Scientist: The target is arsenate reductase (glutaredoxin) from Flavobacteriales: MIQIYHNPKCSKSRCALEHLKNTDKEYEVIDYLKKGVTTDELKSLLNKLQMQPIDLVRTKEAIWKELYQGKTLTDEEVIAAMVAHPQLIQRPIVVEGDKARIER

The starting nanobody, numbered sequentially along its chain, is: QVQLQESGGGLVQPGGSLRLSCAASGSISRFGTIGWYRQTPGNQRELVATIPRRGFAIYADSLKGRFTISRENAENTVYLQMNSLKPEDTAIYYCKYADYAYEGGSDDYWGQGTQVTVSS

Here is the predicted structure of the unmutated complex.
């Protein structure tokens, strides 16, 4: 089972989803902007991506610049920011088994 | 549509305390934030403190320790406890609700503001 964390307004995310549709593999679309993500879910994603929390953040977002930029944040606080504001999470994320990737 | 009702401003002596409240009603997003900004004449509004529905409170660095933002769970009401007030804290304090569900921006709603005056 492949999972895609999908933003329908993002062209890269739409492209990744169309590729999955053409592969005949079973997949699940996760609308993380509406559903949100839990802390445990995000920690699992980061482990599979082999990324530090800050590296998953879309730091050009207005909310990041307004509230978080320039502050010294722990990994736990960075994760909490993404849980509070799912639009901060880079996308799309494709999860397959024990591995994940961000499609460019 | 979001409505904000502010209260608690007023006149206080230096070293005193005030508690501001902001009740938000209407279409409140679970990813929104409610916070306080303040403005002095001739300056732009500056962040004082904000608290998302989920996560930790964010403060302006210069105000941490003197001001505390808190939330009342069931009513979308946010409080700003202001302690050890100084004349430079004199400003109009605005409640702001921001819905950050969209990438690239937010839907912002502002209260009418409440005057806080710290007179020496």
């Amino acid at each position: 089972m492949i999972q895609i964390y999908h933003n329908p307004k993002c062209s890269k995310s739409r492209c990744a989803l169309e590729h999955l549709k053409n592969t005949d593999k079973e997949y699940e679309v996760i609308d993380y902007l509406k559903k949100g993500v839990t802390t445990d879910e995000l920690k699992s994603l980061l482990n599979k991506l082999q990324m530090q929390p800050i590296d998953l953040v879309r730091t050009k977002e207005a909310i990041w610049k307004e509230l978080y930029q320039g502050k010294t944040l722990t990994d736990e606080e960075v994760i909490a920011a993404m849980v509070a504001h799912p639009q901060l999470i880079q996308r799309p994320i494709v999860v397959e088994g024990d591995k994940a990737r961000i499609e460019r | 549509q979001v409505q904000l009702q502010e209260s608690g401003g007023g006149l206080v002596q230096p070293g005193g305390s005030l508690r501001l409240s902001c009740a938000a009603s209407g279409s409140i997003s679970r990813f929104g934030t409610i916070g306080w900004y303040r403005q002095t004449p001739g300056n732009q509004r500056e962040l004082v403190a904000t608290i998302p529905r989920r996560g930790f409170a964010i403060y302006a660095d210069s105000l941490k320790g003197r001001f505390t933002i808190s939330r009342e769970n069931a009513e979308n009401t946010v409080y700003l406890q202001m302690n050890s007030l100084k004349p430079e804290d004199t400003a109009i304090y605005y409640c702001k609700y921001a819905d950050y569900a969209y990438e690239g921006g937010s839907d912002d709603y502002w209260g009418q503001g409440t005057q806080v005056t710290v007179s020496s």

How does it sit?

Colleague: Every structure and outcome here comes from computation, not measurement. The binder's CDR1 lies by target K34 to G36 and P86, and CDR2 covers a largely nonpolar helical patch including L67, Y68, A80 and A84. CDR3 reaches target I63, E66, R58 and R91, while the framework adds polar bonds to E66 and K71.

Scientist: The first trial makes F31W and Y100W. F31 rests on target G36 and P86; Y100 contacts I63 and hydrogen-bonds to E66 and, through its backbone, Q87. What's the verdict?

Colleague: Favourable: predicted binding improves, and both substitutions stay. W31 adds target A84, and W100 lies against A62, I63 and E66. The larger rings probably bury more surface, outweighing lost hydrogen bonds from position 100 to target E66 and from binder R30 to K35.

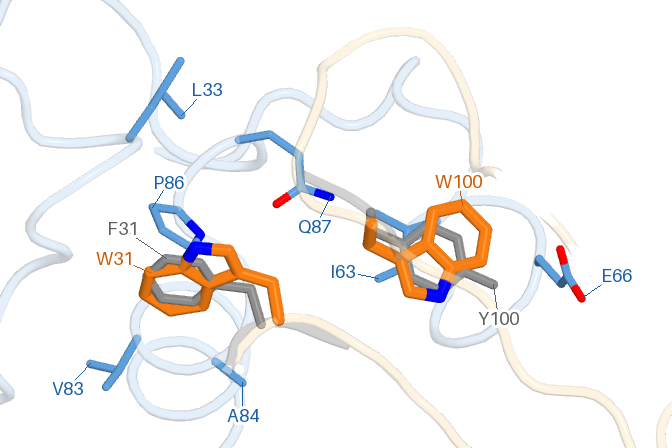
F31W and Y100W near target I63, E66, A84 and P86, with old side chains gray, new ones orange and target residues blue. The close-ups each come from a single predicted structure, whose polar contacts are dashed; the text follows the consensus of the predictions, so the two can differ.

Scientist: Next come W31I, T33L, I58W and W100G. Besides the tryptophans' contacts, T33 grazes target H85 and I58 meets L67, Y68 and K71. Should I expect binding to change?

Colleague: Yes, much for the worse in the prediction, with no reliable pose. Removing both large rings plausibly strips out the anchors, though the other substitutions may contribute.

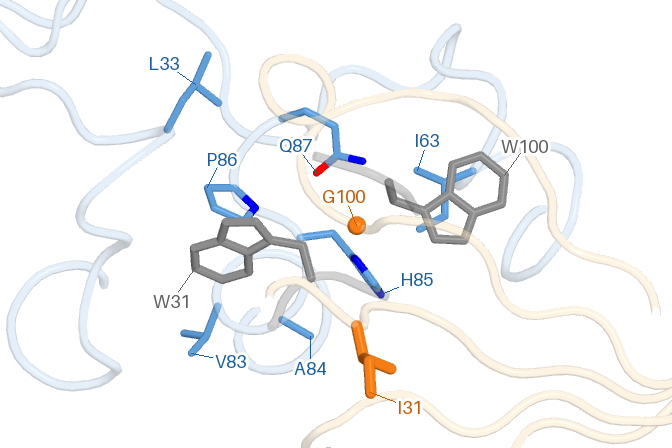
W31I and W100G overlaid on the earlier pose, near target I63, P86 and Q87.

Scientist: Imagine the best design so far with P52S, R54I, F56L and I58V. P52 rests on target A84, which R54 only brushes. F56 covers Y68, L73, E77 and A80, and I58 meets L67, Y68 and K71. How would affinity compare?

Colleague: Predicted affinity is higher, and all four carry forward. I54 sits on target V83 and A84, L56 on A80 and A84, and V58 on L67 and Y68, while S52 makes only light contact. Binder L47 gains target L67 and W31 a backbone bond to H85, though W100 loses its Q87 bond. Compact aliphatic groups may fit these helices more snugly.

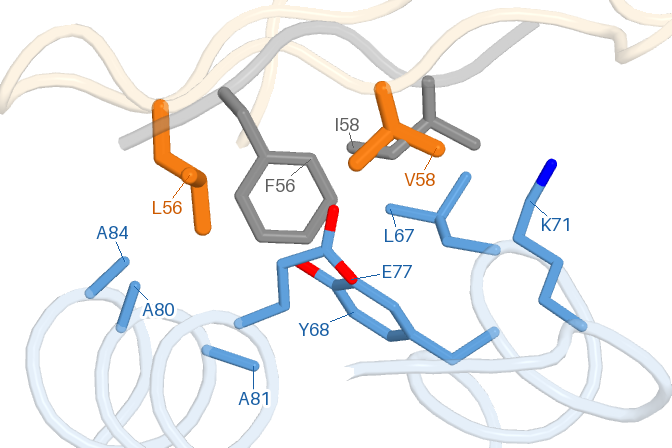
F56L and I58V beside target L67, Y68, A80 and A84.

Scientist: Take R30F, G32S, V58L and Y102N. R30 bonds to the backbone of target K34 and K35, G32 skims H85, V58 covers L67 and Y68, and Y102 hydrogen-bonds to N7 and R91. Is this a gain-of-binding variant?

Colleague: No, it's predicted to lose binding. L58 keeps its contacts, but F30 and S32 hold nothing steadily and N102 only grazes target E61. W100 regains its Q87 bond as W31 loses H85. The missing hydrogen bonds at 30 and 102 are likely costs.

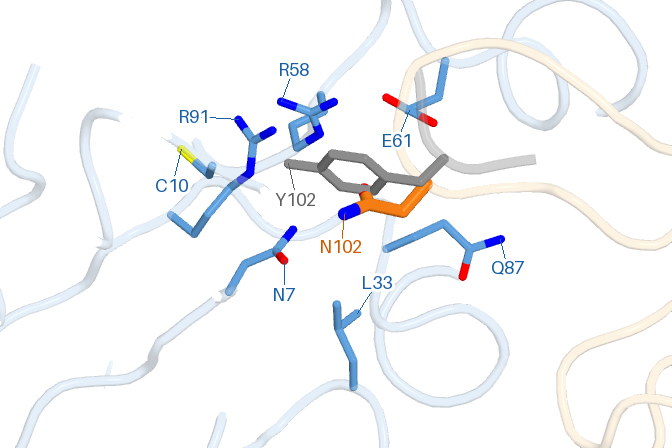
Y102N near target N7, E61 and R91.

Scientist: What's the verdict on R30S with Y59M? R30 holds the target backbone at K34 and K35, and Y59's own backbone bonds to K71.

Colleague: Unfavourable, with weaker predicted binding. M59 keeps that bond, which needs no particular side chain, but S30 has no lasting contact. Serine is probably too short to replace arginine.

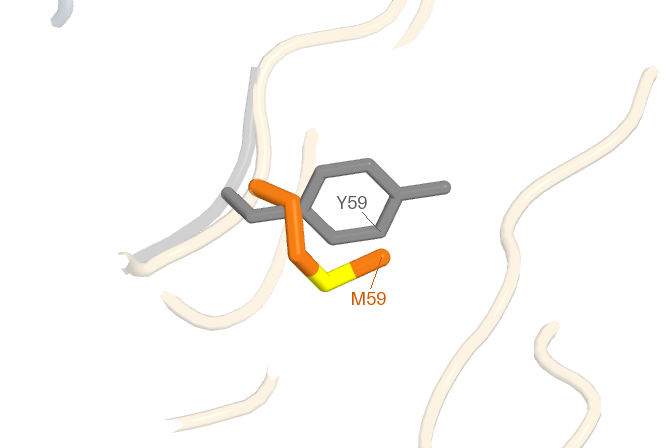
Y59M, with no target residue close enough to draw.

Scientist: K96 forms a salt bridge with target E66, and G104 brushes A62. Would K96E with G104R leave binding intact?

Colleague: Modelled binding drops sharply, and no convincing pose emerges. Glutamate at 96 would repel target E66, and arginine may crowd the loop; either could be responsible.

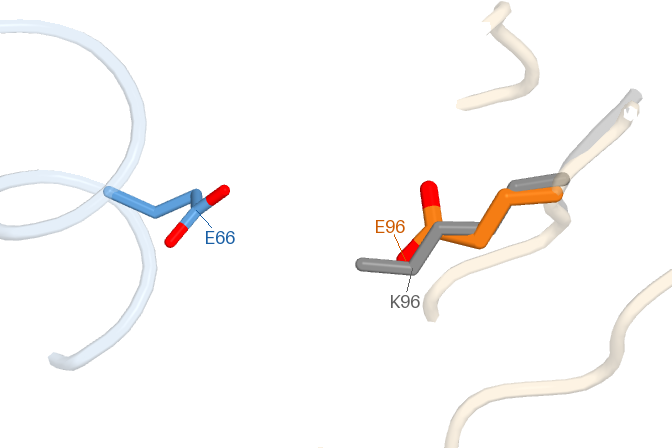
K96E beside target E66.

Scientist: Suppose we make G32T, L56A, K96R and Y102I. G32 skims target H85, L56 covers A80 and A84, K96 pairs with E66, and Y102 bonds to N7 and R91. How does affinity compare?

Colleague: It's predicted to be lower. R96 preserves the salt bridge and T32 still skims H85, but A56 scarcely reaches A84 and I102 loses steady contact. Again W100 gains its Q87 bond while W31 loses H85. Less packing at 56 and the missing tyrosine hydroxyl could both matter.

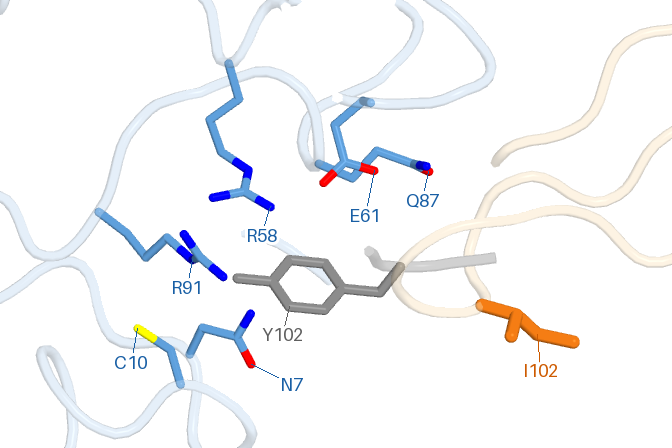
Y102I near target N7, R58 and R91.

Scientist: Do W31Y, L56F, W100Y and A101R gain binding? W31 covers target G36, A84 and P86 and bonds to L33 and H85. L56 sits on A80 and A84, W100 on A62, I63 and E66, and A101's backbone bonds to Q87.

Colleague: No, the computed loss is large. Y31 keeps target L33 and P86 but gives up G36, A84 and H85, and R101 makes no stable contact. F56 adds Y68 and A81, and Y100 bonds to E66 and Q87, apparently without compensating.

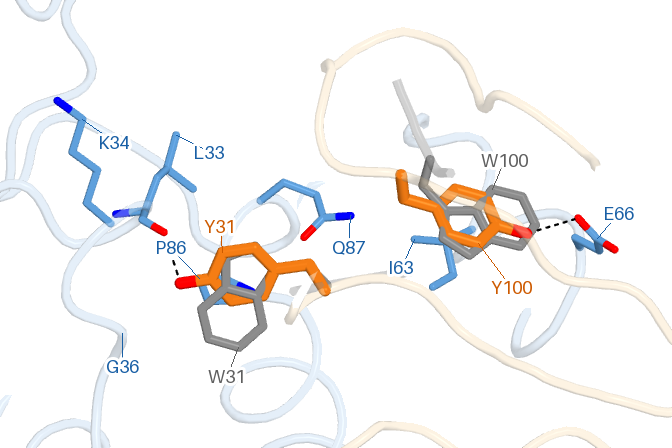
W31Y and W100Y near target L33, E66, P86 and Q87.

Scientist: Neither binder I28 nor R53 touches the target consistently. What's the verdict on I28L with R53S?

Colleague: Favourable: predicted binding strengthens, and both join the best design so far. The new residues make no steady contact either, so the interface offers no explanation.

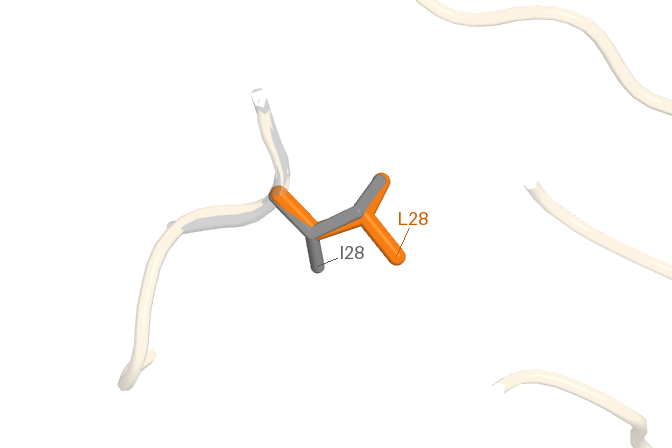
I28L, with no target residue within drawing range.

Scientist: Now R30I, T50M, W100L and G105I. R30 bonds to target K34 and K35, T50 rests on L67, W100 covers A62, I63 and E66, and G105 brushes A62. Should binding change?

Colleague: Yes, it's predicted to be far weaker, without a dependable pose. Isoleucine cannot make arginine's hydrogen bonds, leucine covers less than tryptophan, and the added bulk at 50 and 105 may not fit.

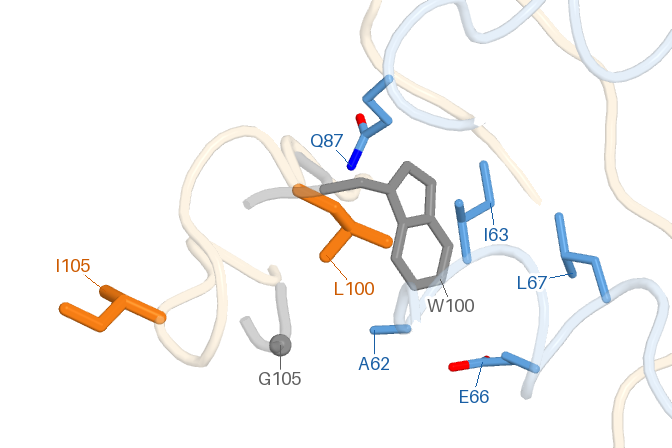
W100L and G105I overlaid on the earlier pose, near target A62, I63 and E66.

Scientist: Picture just W31M and V58D. W31 lies across target G36, A84 and P86, and V58 against L67 and Y68. How would affinity compare?

Colleague: Modelled affinity is much lower, and the binder's placement is uncertain. Methionine lacks the broad ring and its hydrogen-bond donor, while aspartate would put charge against a nonpolar patch.

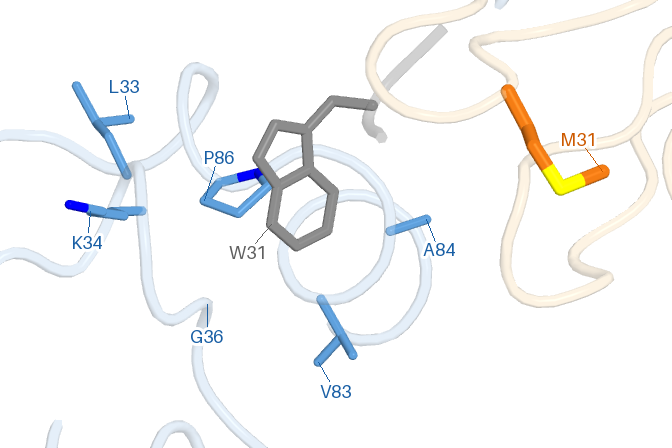
W31M overlaid on the earlier pose, near target L33, G36 and P86.

Scientist: T50 contacts target L67, and I54 contacts V83 and A84. Is T50L with I54E a gain?

Colleague: No, it's a large predicted loss, with no trustworthy pose. Burying glutamate against valine and alanine is probably costly, and leucine might crowd target L67.

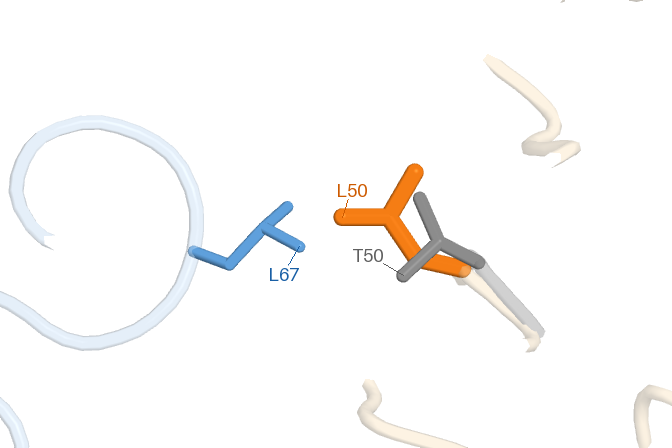
T50L overlaid on the earlier pose, beside target L67.

Scientist: What about L56F with G105Y? L56 covers target A80 and A84, and G105 lightly touches A62.

Colleague: Very unfavourable, with much weaker predicted binding. F56 adds target Y68 and A81, but Y105 finds no steady partner. Binder A101 loses its Q87 bond, and Y102 loses N7 and R58. Since those losses lie in CDR3, tyrosine may be displacing that loop.

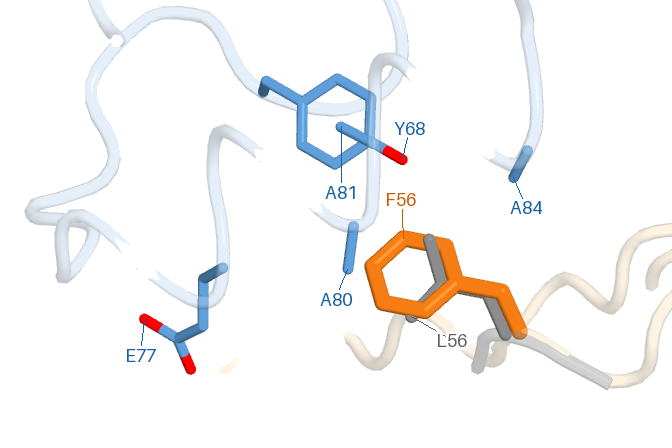
L56F among target Y68, A80, A81 and A84.

Scientist: V58 sits on target L67 and Y68, and W100 on A62, I63 and E66. Would V58S with W100H preserve binding?

Colleague: The prediction is far worse, and no pose is convincing. Both replacements are smaller and more polar, so they probably cover these surfaces poorly.

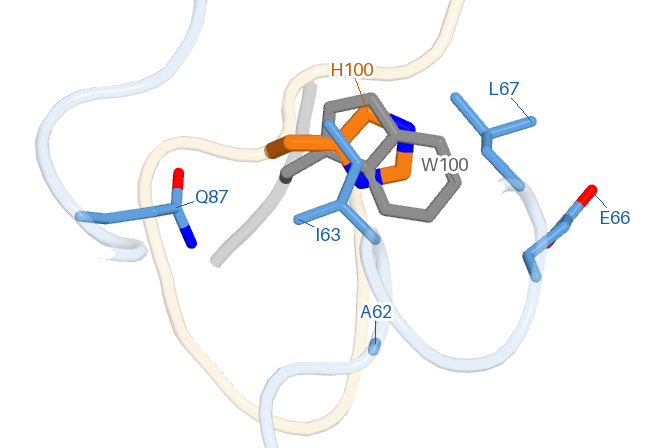
W100H overlaid on the earlier pose, near target A62, I63 and E66.

Scientist: Imagine W31T and W100R, replacing the rings on target P86 and I63. Where does affinity land?

Colleague: Far lower by prediction, with the pose unresolved. Arginine might seem suited to target E66, but neither replacement offers tryptophan's broad packing face.

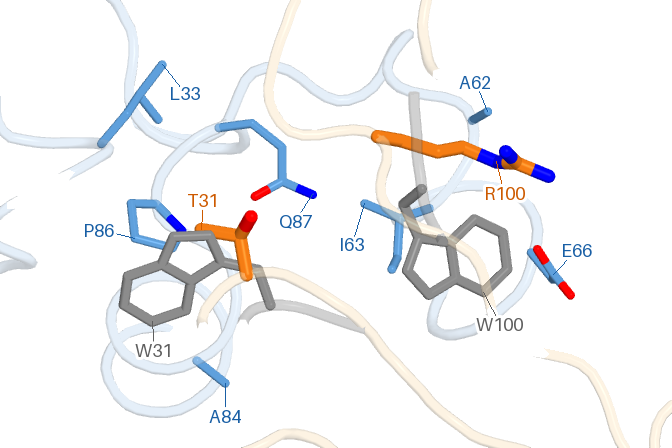
W31T and W100R near target I63, E66 and P86.

Scientist: Consider R30M, G32L, Y102R and G104P. R30 bonds to target K34 and K35; Y102 bonds to N7 and R91 and leans on R58. The glycines graze H85 and A62. Any gain?

Colleague: No, computed binding falls steeply, with no credible pose. Arginine at 102 would face the target's arginines, methionine forfeits R30's bonds, and replacing glycines may strain the loops.

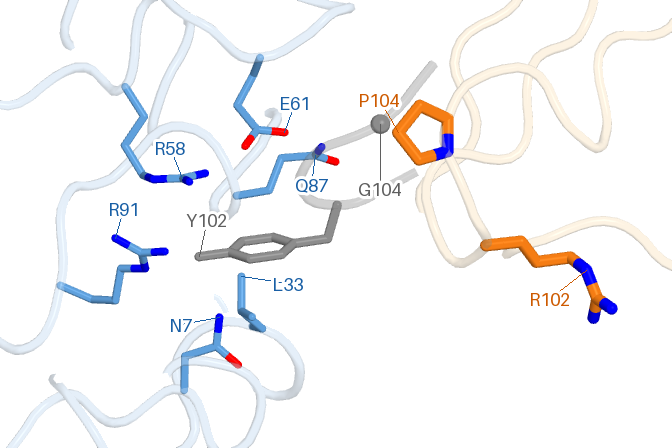
Y102R and G104P overlaid on the earlier pose, near target N7, R58 and R91.

Scientist: What's the verdict on T33V, I54V, A101S and G104D? T33 skims target I63 and H85, I54 covers V83 and A84, A101 bonds to Q87, and G104 brushes A62.

Colleague: Strongly unfavourable in the prediction. V33 changes little, but V54 loses V83, S101 merely grazes Q87, and D104 has no steady contact. Binder W31 also loses H85, and Y102 loses N7 and R58, suggesting that the loops shift.

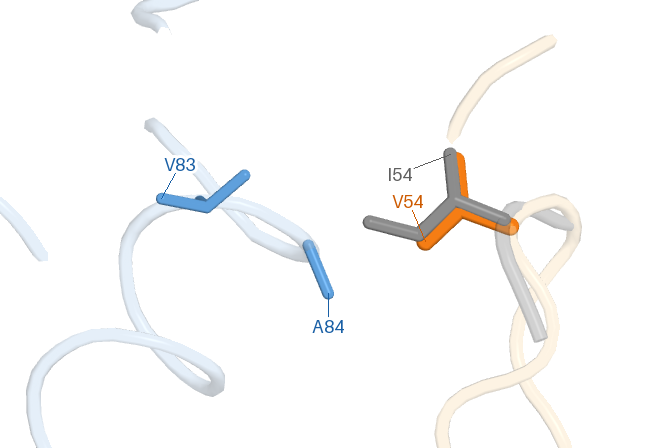
I54V beside target V83 and A84.

Scientist: Should W31T with W100K change binding? W31 spans target L33, G36 and A84 to P86, and W100 covers A62, I63 and E66.

Colleague: Yes, predicted binding is much weaker. T31 retains only P86, and K100 just brushes Q87. Binder R30 and A101 lose their hydrogen bonds too, so the rings may help position their neighbours.

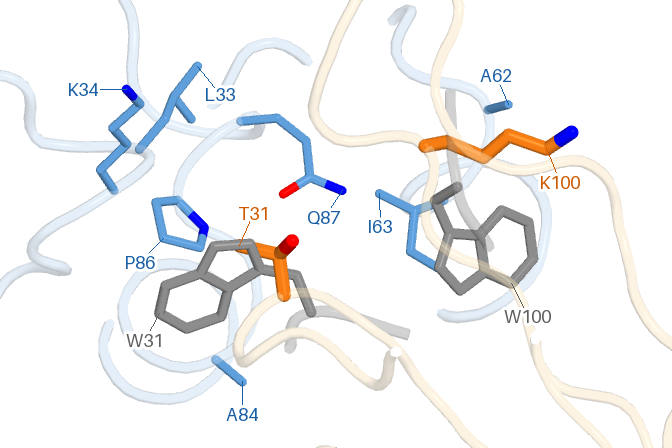
W31T and W100K near target I63, P86 and Q87.

Scientist: Which design is best overall?

Colleague: The one carrying I28L, F31W, P52S, R53S, R54I, F56L, I58V and Y100W. It's predicted to bind far better than the start, with a confidently modelled interface: QVQLQESGGGLVQPGGSLRLSCAASGSLSRWGTIGWYRQTPGNQRELVATISSIGLAVYADSLKGRFTISRENAENTVYLQMNSLKPEDTAIYYCKYADWAYEGGSDDYWGQGTQVTVSS

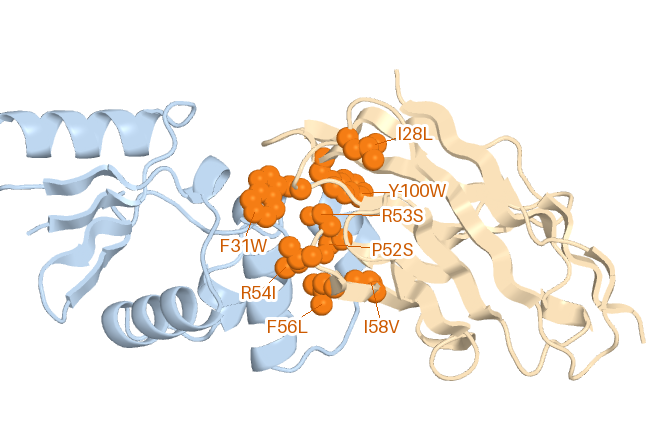
The final complex, with the target pale blue, the binder pale orange and side chains that differ from the start as orange spheres.

Scientist: So what does this target want from a binder?

Colleague: The predictions favour tryptophan at binder 31, against target G36, A84 and P86, and at 100, against A62, I63 and E66. They favour aliphatic residues at 54, 56 and 58 for the helical patch, with L47 and T50 on target L67. Binder R30 bonds to the K34 and K35 backbone, Y37 and K96 engage E66, D61 pairs with K71, and Y102 and E103 meet the target's R58 and R91.

They disfavour smaller residues in place of the tryptophans, acids on the nonpolar patch or at 96, losing R30 or Y102, and replacing the glycines at 32, 104 and 105. Since every trial combines substitutions, each single-position preference remains an inference.